User: Which surface of the DUF3037 domain-containing protein from Bacteroidales does this minibinder cover?

Target: MQESHLYEYAVLRYLPRVERDEFINVGLIMMSKRRRWIRAAVNVDAKRMSVFDNELSHGEILRQLDGVIAVAEGKPSAGPMAANPVEERFRWLTAVRSACIQTSRPHPGKTDNLDATFDRLFEELVL

Starting binder: MSLGLGLYAYEDFTADEIRRVIRRALSDEDILHIFNGVVVGNREVTYADLVELVAEARAQLRRIGARRHGYISRQLDIHLEWFRENRQ

Folding the sequences together gives this model.
């Protein structure tokens, strides 16, 4: 019988104009401290983006989201924050910021299958 | 051009432009985020520029009364060392 795992997730948000405080969901970050597990994925719909007055180009948005994934995955080229344990990387990635790429507040949960829960949340909240 | 606080947002900023962004930051987390983005992605700055930018960041932490001054200050030093090892 699988043990239950505590997790936290946050939704990645893109704000076309930060001062307007409007956003769309563009990805998901999820972390389980005890399992030393973290996962991030993005989905940027060019059609949705085209209706906004965008501060960032499409390429800039993708580049910044690639940076989020690189830190989440702990890639050494993503800077010193990527060398931290998974919880510290998650806290760094989900910290409150004044940037066009932001996140929701973390939301806690419990599951017996982290990857299946990630896939379900990504489907429900991002796609 | 945007002066937003994003990962890799400062790729083409000059050291003077980065100093101005740091001076406008209102939270300790934004200061660290700015410096992280510069260290990882900026194409213009030298190590000497970053040493001066650390001084500006520390000054801004003092100006805003940052509660996590010690932690952020240590992270700035870690970022300087990372830059020297990985970017210079």
């Amino acid at each position: 019988m699988q043990e239950s795992h505590l997790y936290e997730y946050a939704v990645l948000r893109y704000l076309p104009r930060v001062e307007r405080d409007e956003f769309i969901n563009v990805g998901l970050i999820m972390m389980s401290k005890r399992r030393r597990w973290i996962r991030a994925a993005v989905n940027v719909d060019a059609k949705r983006m085209s209706v906004f007055d965008n501060e960032l180009s499409h390429g800039e948005i993708l580049r910044q989201l690639d940076g989020v994934i690189a830190v989440a995955e702990g890639k050494p080229s993503a800077g010193p924050m990527a060398a931290n344990p998974v919880e510290e990387r998650f806290r760094w990635l989900t910290a409150v910021r004044s940037a066009c790429i932001q996140t929701s507040r973390p939301h806690p949960g419990k599951t017996d299958n982290l990857d299946a829960t990630f896939d379900r949340l990504f489907e429900e909240l991002v796609l | 051009m945007s002066l937003g606080l994003g990962l890799y947002a400062y790729e083409d900023f000059t050291a003077d432009e980065i100093r101005r962004v740091i001076r406008r930051a209102l939270s300790d987390e934004d200061i660290l985020h700015i410096f992280n983005g510069v260290v990882v992605g900026n194409r213009e700055v030298t190590y000497a520029d970053l040493v001066e930018l650390v001084a500006e960041a520390r000054a801004q932490l003092r100006r805003i009364g940052a509660r996590r001054h010690g932690y952020i200050s240590r992270q700035l030093d870690i970022h300087l060392e990372w830059f020297r090892e990985n970017r210079q």

Reply: The binder's second helix lies across target Ala78, Trp92, Ala95, Arg97 and Ser98, and its fourth covers target Gly79, Pro80 and Met81. Its N-terminal loop reaches target Glu55, Arg63 and Gly67. All structures and effects on binding here are computed, not measured.

User: Call the best design so far the parent, and build each candidate from it. Could H33F with V40Y boost the binder's predicted affinity?

Reply: No, the pair likely reduces binding sharply. In the parent, binder His33 hydrogen-bonds to target Arg97, and binder Val40 rests on target Ala78. The candidate cannot be placed reliably, so neither mutation can be singled out.

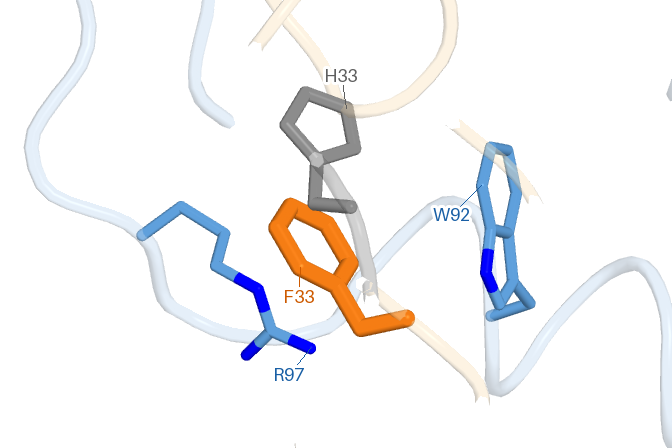
H33F beside target Trp92 and Arg97, with the old side chain gray, the new one orange and target residues blue. These views use one predicted model apiece and draw its polar contacts as dashes; the text goes by what most predictions agree on, which may be fewer bonds.

User: How would binding shift if the binder took on G6A, F13H, E29L and I34L?

Reply: It would likely weaken greatly. Of these binder residues, only Glu29 has substantial contacts in the parent, with target Trp92 and Ala95. That makes E29L a suspect, but there is no dependable pose to check.

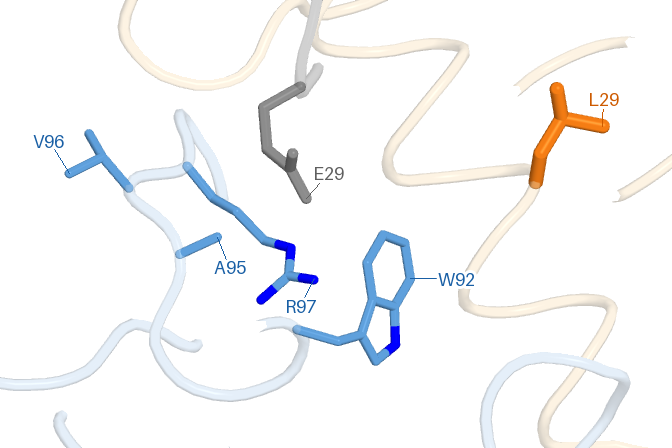
E29L near target Trp92, Ala95, Val96 and Arg97, with the candidate overlaid on the parent's pose.

User: Would the S2N and V40F variant be a stronger or a weaker candidate?

Reply: Much weaker, the prediction suggests. Binder Ser2 originally hydrogen-bonds to target Glu55, and binder Val40 meets target Ala78. An aromatic ring at position 40 again accompanies an uncertain pose, perhaps because it is too bulky there.

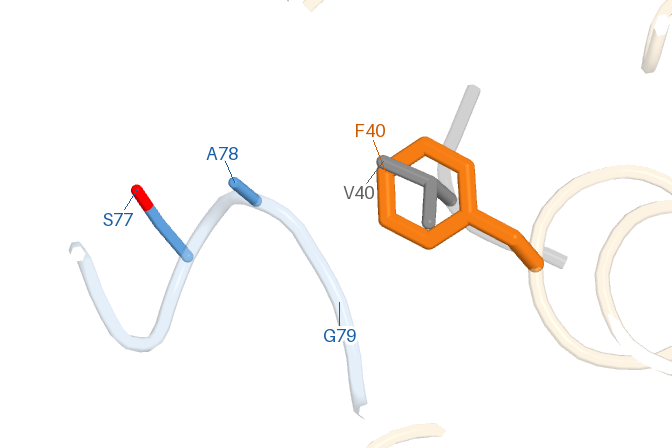
V40F beside target Ser77, Ala78 and Gly79.

User: Is the effect of E29M, D30Q, L32I and H33D on affinity positive, negative, or null?

Reply: Negative, as modelled. In a shifted pose, binder Asp33 forms a salt bridge with target Arg97, binder Ile32 reaches target Met81, and binder Met29 preserves the old packing. However, binder Gln30 loses the hydrogen bonds that aspartate makes to target Ser98, which may outweigh those gains.

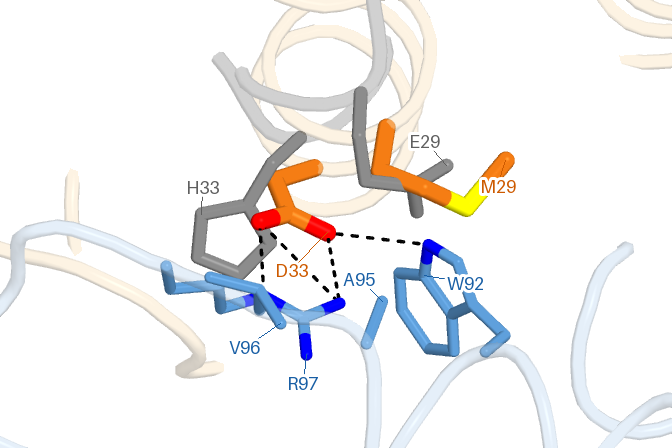
H33D and E29M with target Trp92, Ala95, Val96 and Arg97.

User: Weaker or stronger: the binder with L32P?

Reply: Weaker, by prediction. Binder Leu32 lies against target Trp92, whereas proline only grazes it, and binder His79 loses target Met81. Proline offers less nonpolar surface and may also distort the second helix.

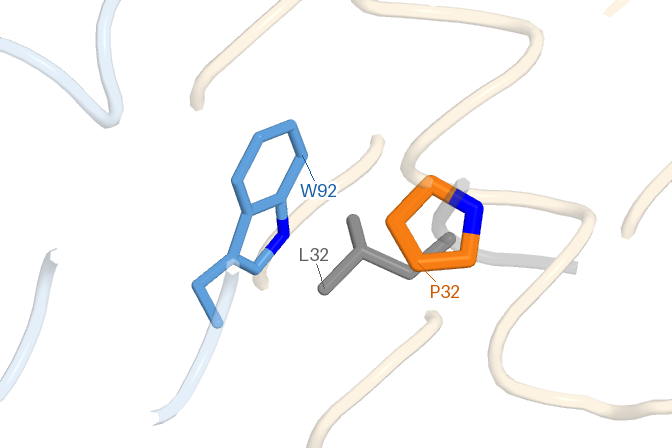
L32P next to target Trp92.

User: Could H33F with N42S boost the binder's predicted affinity?

Reply: Yes, it likely boosts binding greatly, and this candidate becomes the parent. Binder Phe33 gives up histidine's hydrogen bond to target Arg97 but nestles among target Trp92, Arg97 and Ala99, while binder Gln75 gains target Met81. Binder position 42 has no lasting contact before or after. Aromatic packing is thus a plausible explanation, though H33F is not tested alone, and V40Y now looks the likelier problem in the first candidate.

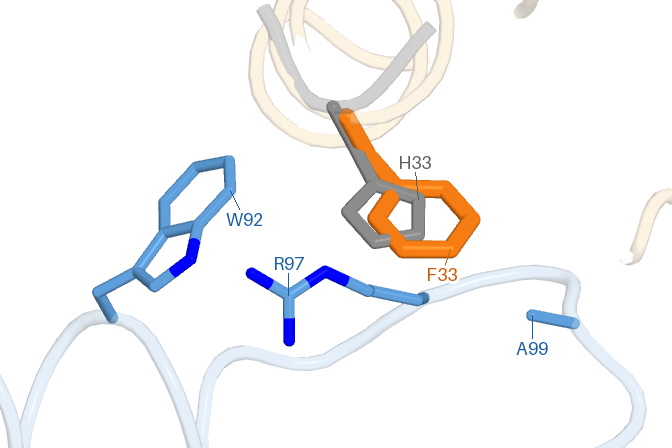
H33F among target Trp92, Arg97 and Ala99.

User: How would binding shift if the new parent took on E29L?

Reply: It would likely weaken sharply. In this parent, binder Glu29 touches target Ala95 and forms a salt bridge with target Arg97. Leucine cannot pair with that charge and hardly reaches the alanine, suggesting that an acid suits this position.

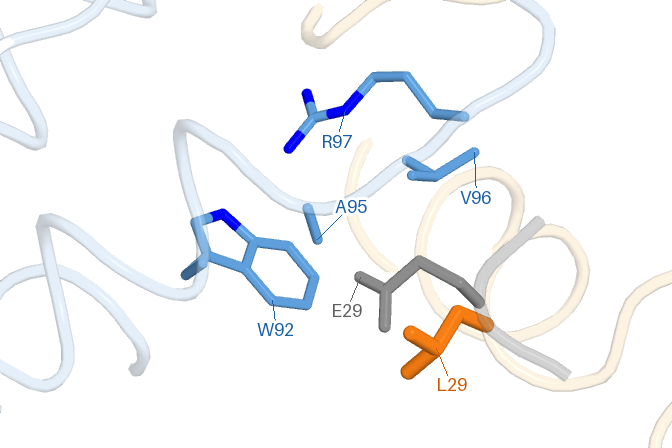
E29L beside target Trp92, Ala95, Val96 and Arg97.

User: Would the L5A and F33P variant be a stronger or a weaker candidate?

Reply: Far weaker, it seems from the prediction. Binder Leu5 only brushes target Ser98, but binder Phe33 fills the space by target Trp92, Arg97 and Ala99. Replacing that ring with a helix-breaking proline is the likelier cause, although no reliable pose emerges.

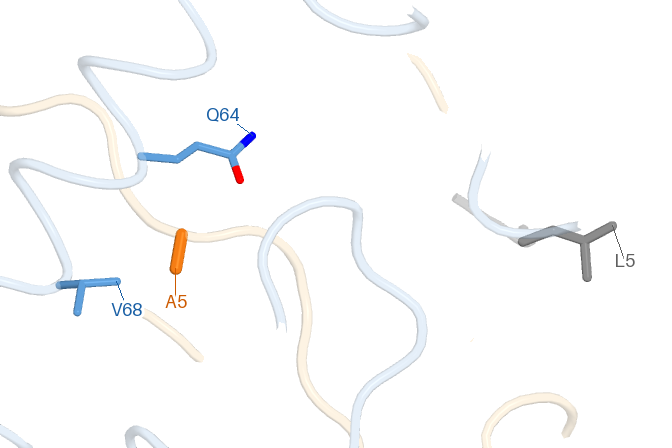
L5A near target Gln64 and Val68, with the candidate overlaid on the parent's pose.

User: Is the effect of E11D, E29R, L32A and F33Q on affinity positive, negative, or null?

Reply: Strongly negative, as computed. Binder Asp11 keeps the salt bridge to target Arg63, but binder Arg29 loses the one to target Arg97. Binder Ala32 no longer reaches target Met81, and binder Gln33 loses target Ala99 while hydrogen-bonding to the backbone of target Trp92. Any of these losses could contribute.

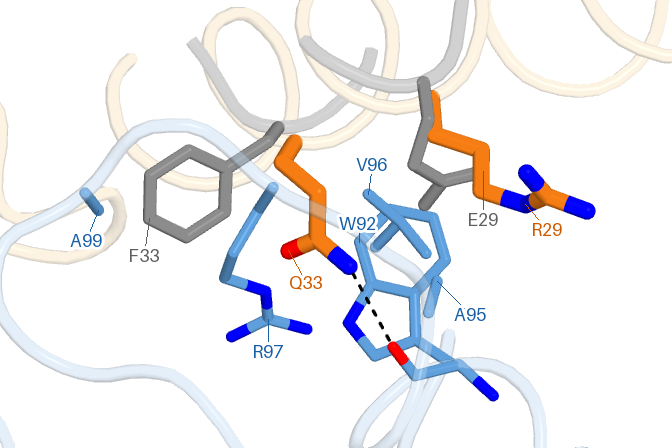
F33Q and E29R with target Trp92, Ala95, Val96, Arg97 and Ala99.

User: Weaker or stronger: the binder with L5P?

Reply: Much weaker, as modelled. Both residues merely skim the target near its Ser98, so local contacts explain little. Elsewhere, binder Glu29 loses its salt bridge to target Arg97 and binder Gln75 leaves target Met81, possibly because a stiffer loop changes how the binder sits.

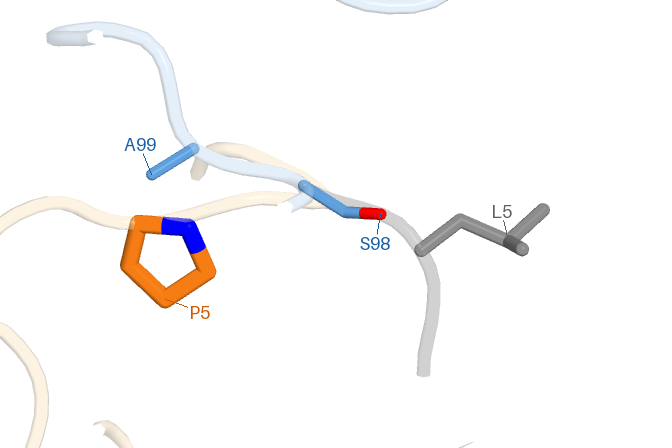
L5P near target Ser98 and Ala99, with the parent overlaid on the new pose.

User: Could G6S, Y8F, S27R and E29Y boost predicted affinity?

Reply: No, they likely reduce binding. Binder Ser6 and Phe8 engage target Gln64 more closely, and binder Arg27 reaches target Val96 and Arg97. Binder Tyr29 lies against target Trp92 and Ala95 but forfeits the salt bridge, while binder Phe33 loses target Ala99. The added contacts apparently do not compensate.

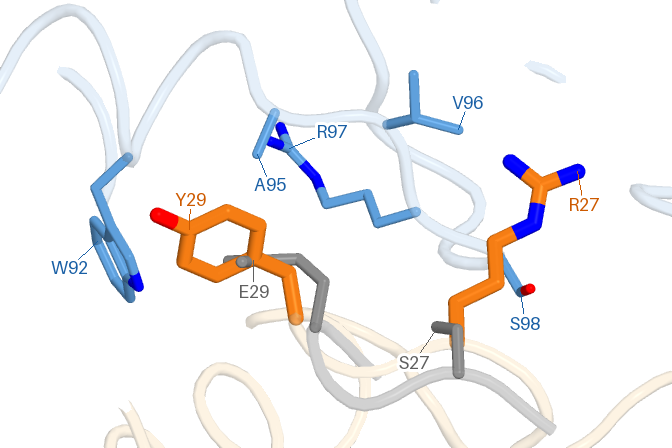
E29Y and S27R with target Trp92, Ala95, Val96, Arg97 and Ser98.

User: How would binding shift with S2V and L5K?

Reply: It would likely weaken a great deal. Binder Val2 loses a faint contact with target Glu55, and binder Lys5 gains a backbone hydrogen bond to target Gln64. The damage may lie farther away: binder Glu29 switches from target Arg97 to Arg91, binder Arg68 nears that same positive Arg91, and binder Asp30 loses its bond to the backbone of target Ser98.

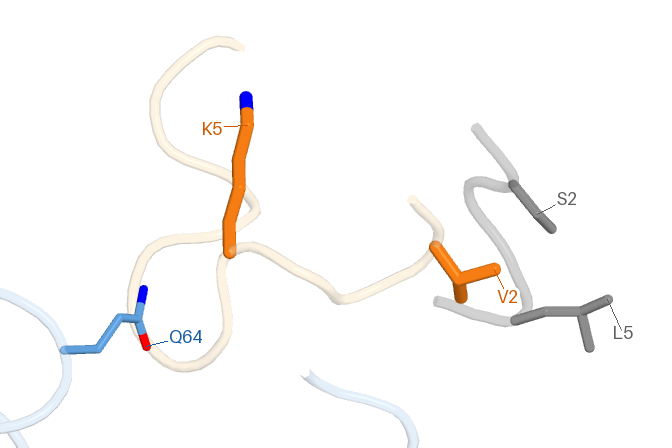
L5K and S2V with target Gln64, the parent overlaid on the new pose.

User: Would the L32V variant be a stronger or a weaker candidate?

Reply: Far weaker, the prediction suggests. Binder Leu32 spans target Met81 and Trp92, while the shorter valine reaches only the tryptophan. The pose shifts, and binder Glu29 loses its salt bridge. Leucine's reach, and perhaps its greater preference for helices, seems to matter.

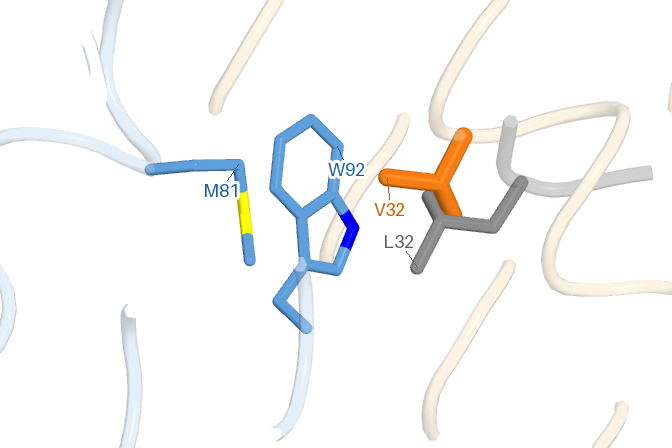
L32V beside target Met81 and Trp92.

User: Is the effect of M1R, S2N, E29Q and H79M on affinity positive, negative, or null?

Reply: Negative, by prediction. Binder Asn2 gains target Val18, but binder Arg1 brings a like charge near target Arg17. Neutral binder Gln29 keeps target Ala95 without the salt bridge, and binder Met79 largely lets go of target Pro80. Their shares cannot be separated.

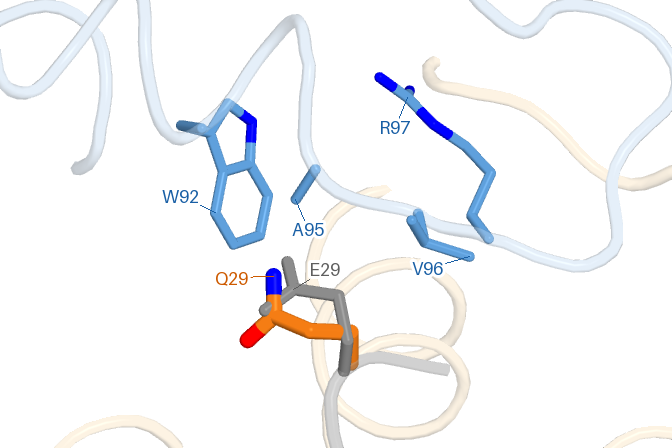
E29Q near target Trp92, Ala95, Val96 and Arg97.

User: Weaker or stronger: the binder with L32G?

Reply: Much weaker, as computed, with no trustworthy pose. Glycine removes the side chain that bridges target Met81 and Trp92, and it may loosen the binder's helix too.

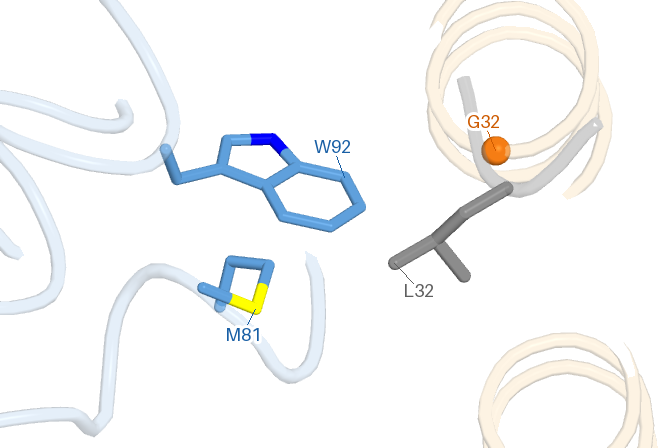
L32G with target Met81 and Trp92.

User: Could E11F with V40Y boost predicted affinity?

Reply: No, it likely reduces binding severely. E11F removes the charge that pairs with target Arg63, and V40Y puts a large ring where valine meets target Ala78. Either could be responsible, and the candidate's placement is too uncertain to tell.

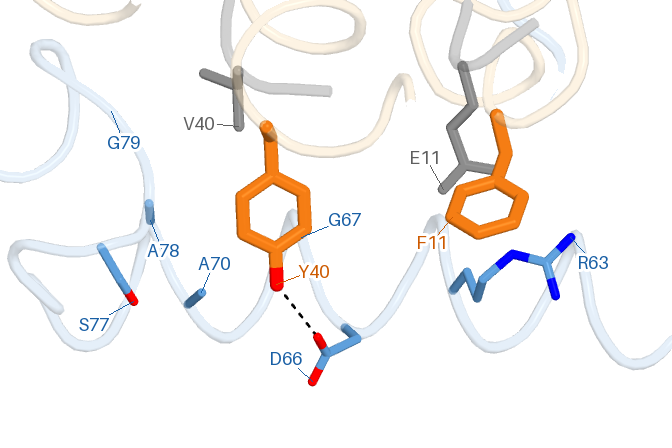
V40Y and E11F with target Arg63, Asp66, Gly67, Ala70, Ser77, Ala78 and Gly79.

User: How would binding shift if the binder took on F13A?

Reply: It would probably strengthen, and this candidate becomes the parent. Neither residue at this binder loop position holds a steady contact with the target. Binder Ile78 now settles on target Pro80, so the benefit may be indirect, but the contacts do not show how it arises.

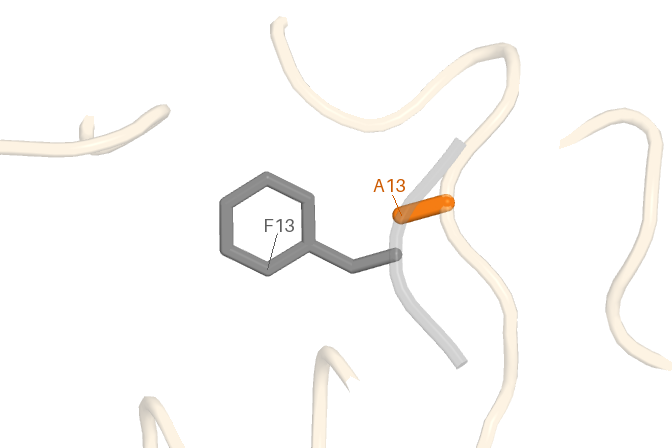
F13A, with no target residue close enough to draw.

User: Would the variant with I34L, G41A, R58K and A66S be a stronger or a weaker candidate?

Reply: Stronger, it seems from the prediction, so all four carry forward. None of these positions steadily touches the target before or after, but the pose shifts. Binder Tyr8 gains a backbone hydrogen bond to target Gln64 and contact with target Ala99, binder Tyr10 meets target Gln64, and binder Leu7 leaves target Gly67. Leucine and alanine might steady the second helix, though no mutation can be credited alone.

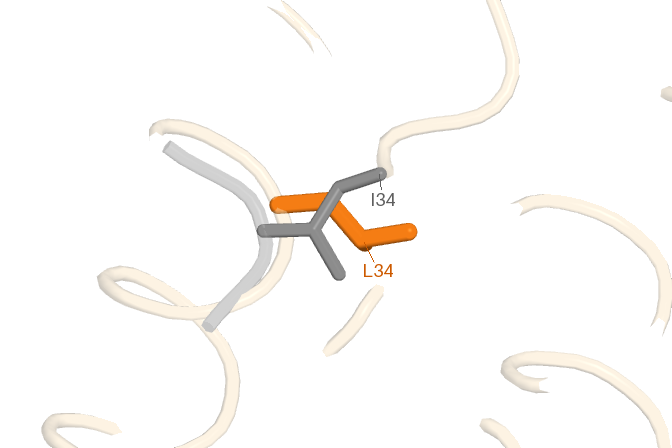
I34L, with no target residue near enough to show.

User: Is the effect of L32G with H79Y on affinity positive, negative, or null?

Reply: Strongly negative, as modelled. Binder Tyr79 keeps histidine's contacts with target Pro80 and Met81, but binder Gly32 loses target Met81 and Trp92. Binder Glu29 also loses its salt bridge, and binder Val40 leaves target Ala78. L32G is the likely cause, given its earlier result alone.

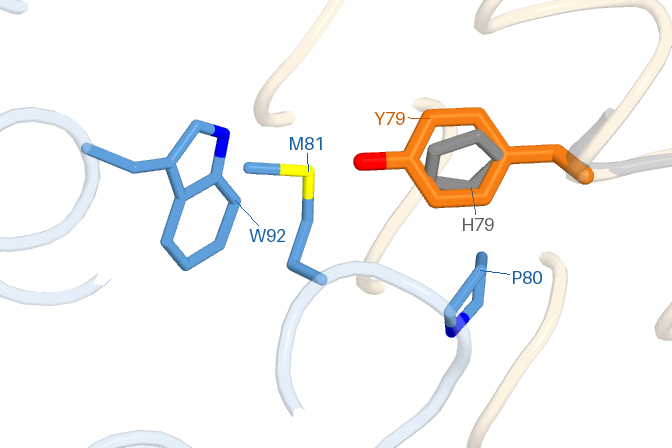
H79Y beside target Pro80, Met81 and Trp92.

User: Which design comes out best overall?

Reply: The one carrying F13A, H33F, I34L, G41A, N42S, R58K and A66S. It is predicted to bind far better than the start, with a confidently modelled interface.

Final binder: MSLGLGLYAYEDATADEIRRVIRRALSDEDILFLFNGVVVASREVTYADLVELVAEAKAQLRRIGSRRHGYISRQLDIHLEWFRENRQ

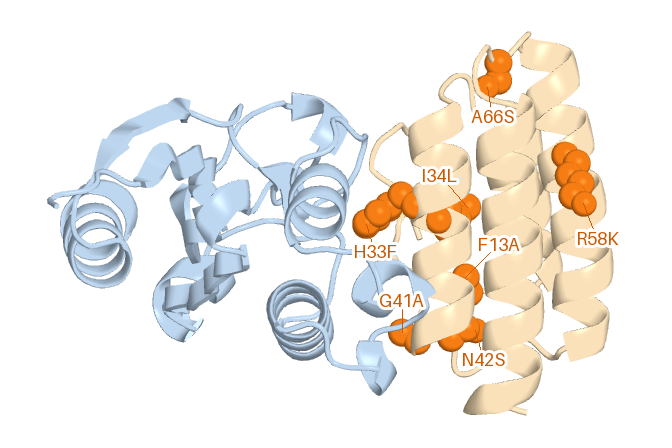
The final complex, with the target pale blue, the binder pale orange and side chains that differ from the start as orange spheres.

User: What does this target want from a binder?

Reply: The predictions favor nonpolar packing around target Trp92: leucine at binder position 32, long enough to reach target Met81 too, and phenylalanine at 33, which also meets target Arg97 and Ala99. They favor acids around that patch, with binder Glu29 paired to target Arg97, binder Asp30 hydrogen-bonded to target Ser98, and binder Glu11 paired to target Arg63. Of these acids, only Glu29 is tested by a single mutation.

The rest of the modelled interface comes mainly from binder Asn36 on target Trp92, a compact binder Val40 on target Ala78, binder Tyr8 and Tyr10 at target Gln64, and binder Gln75, Ile78, His79 and Trp82 around target Pro80 and Met81. Mutations away from the interface can also improve predicted binding.

The predictions disfavor shortening binder Leu32, removing the negative charge at 29, and placing proline in the second helix or at 5. Aromatic rings at binder position 40 also look worth avoiding, though they appear only alongside other mutations.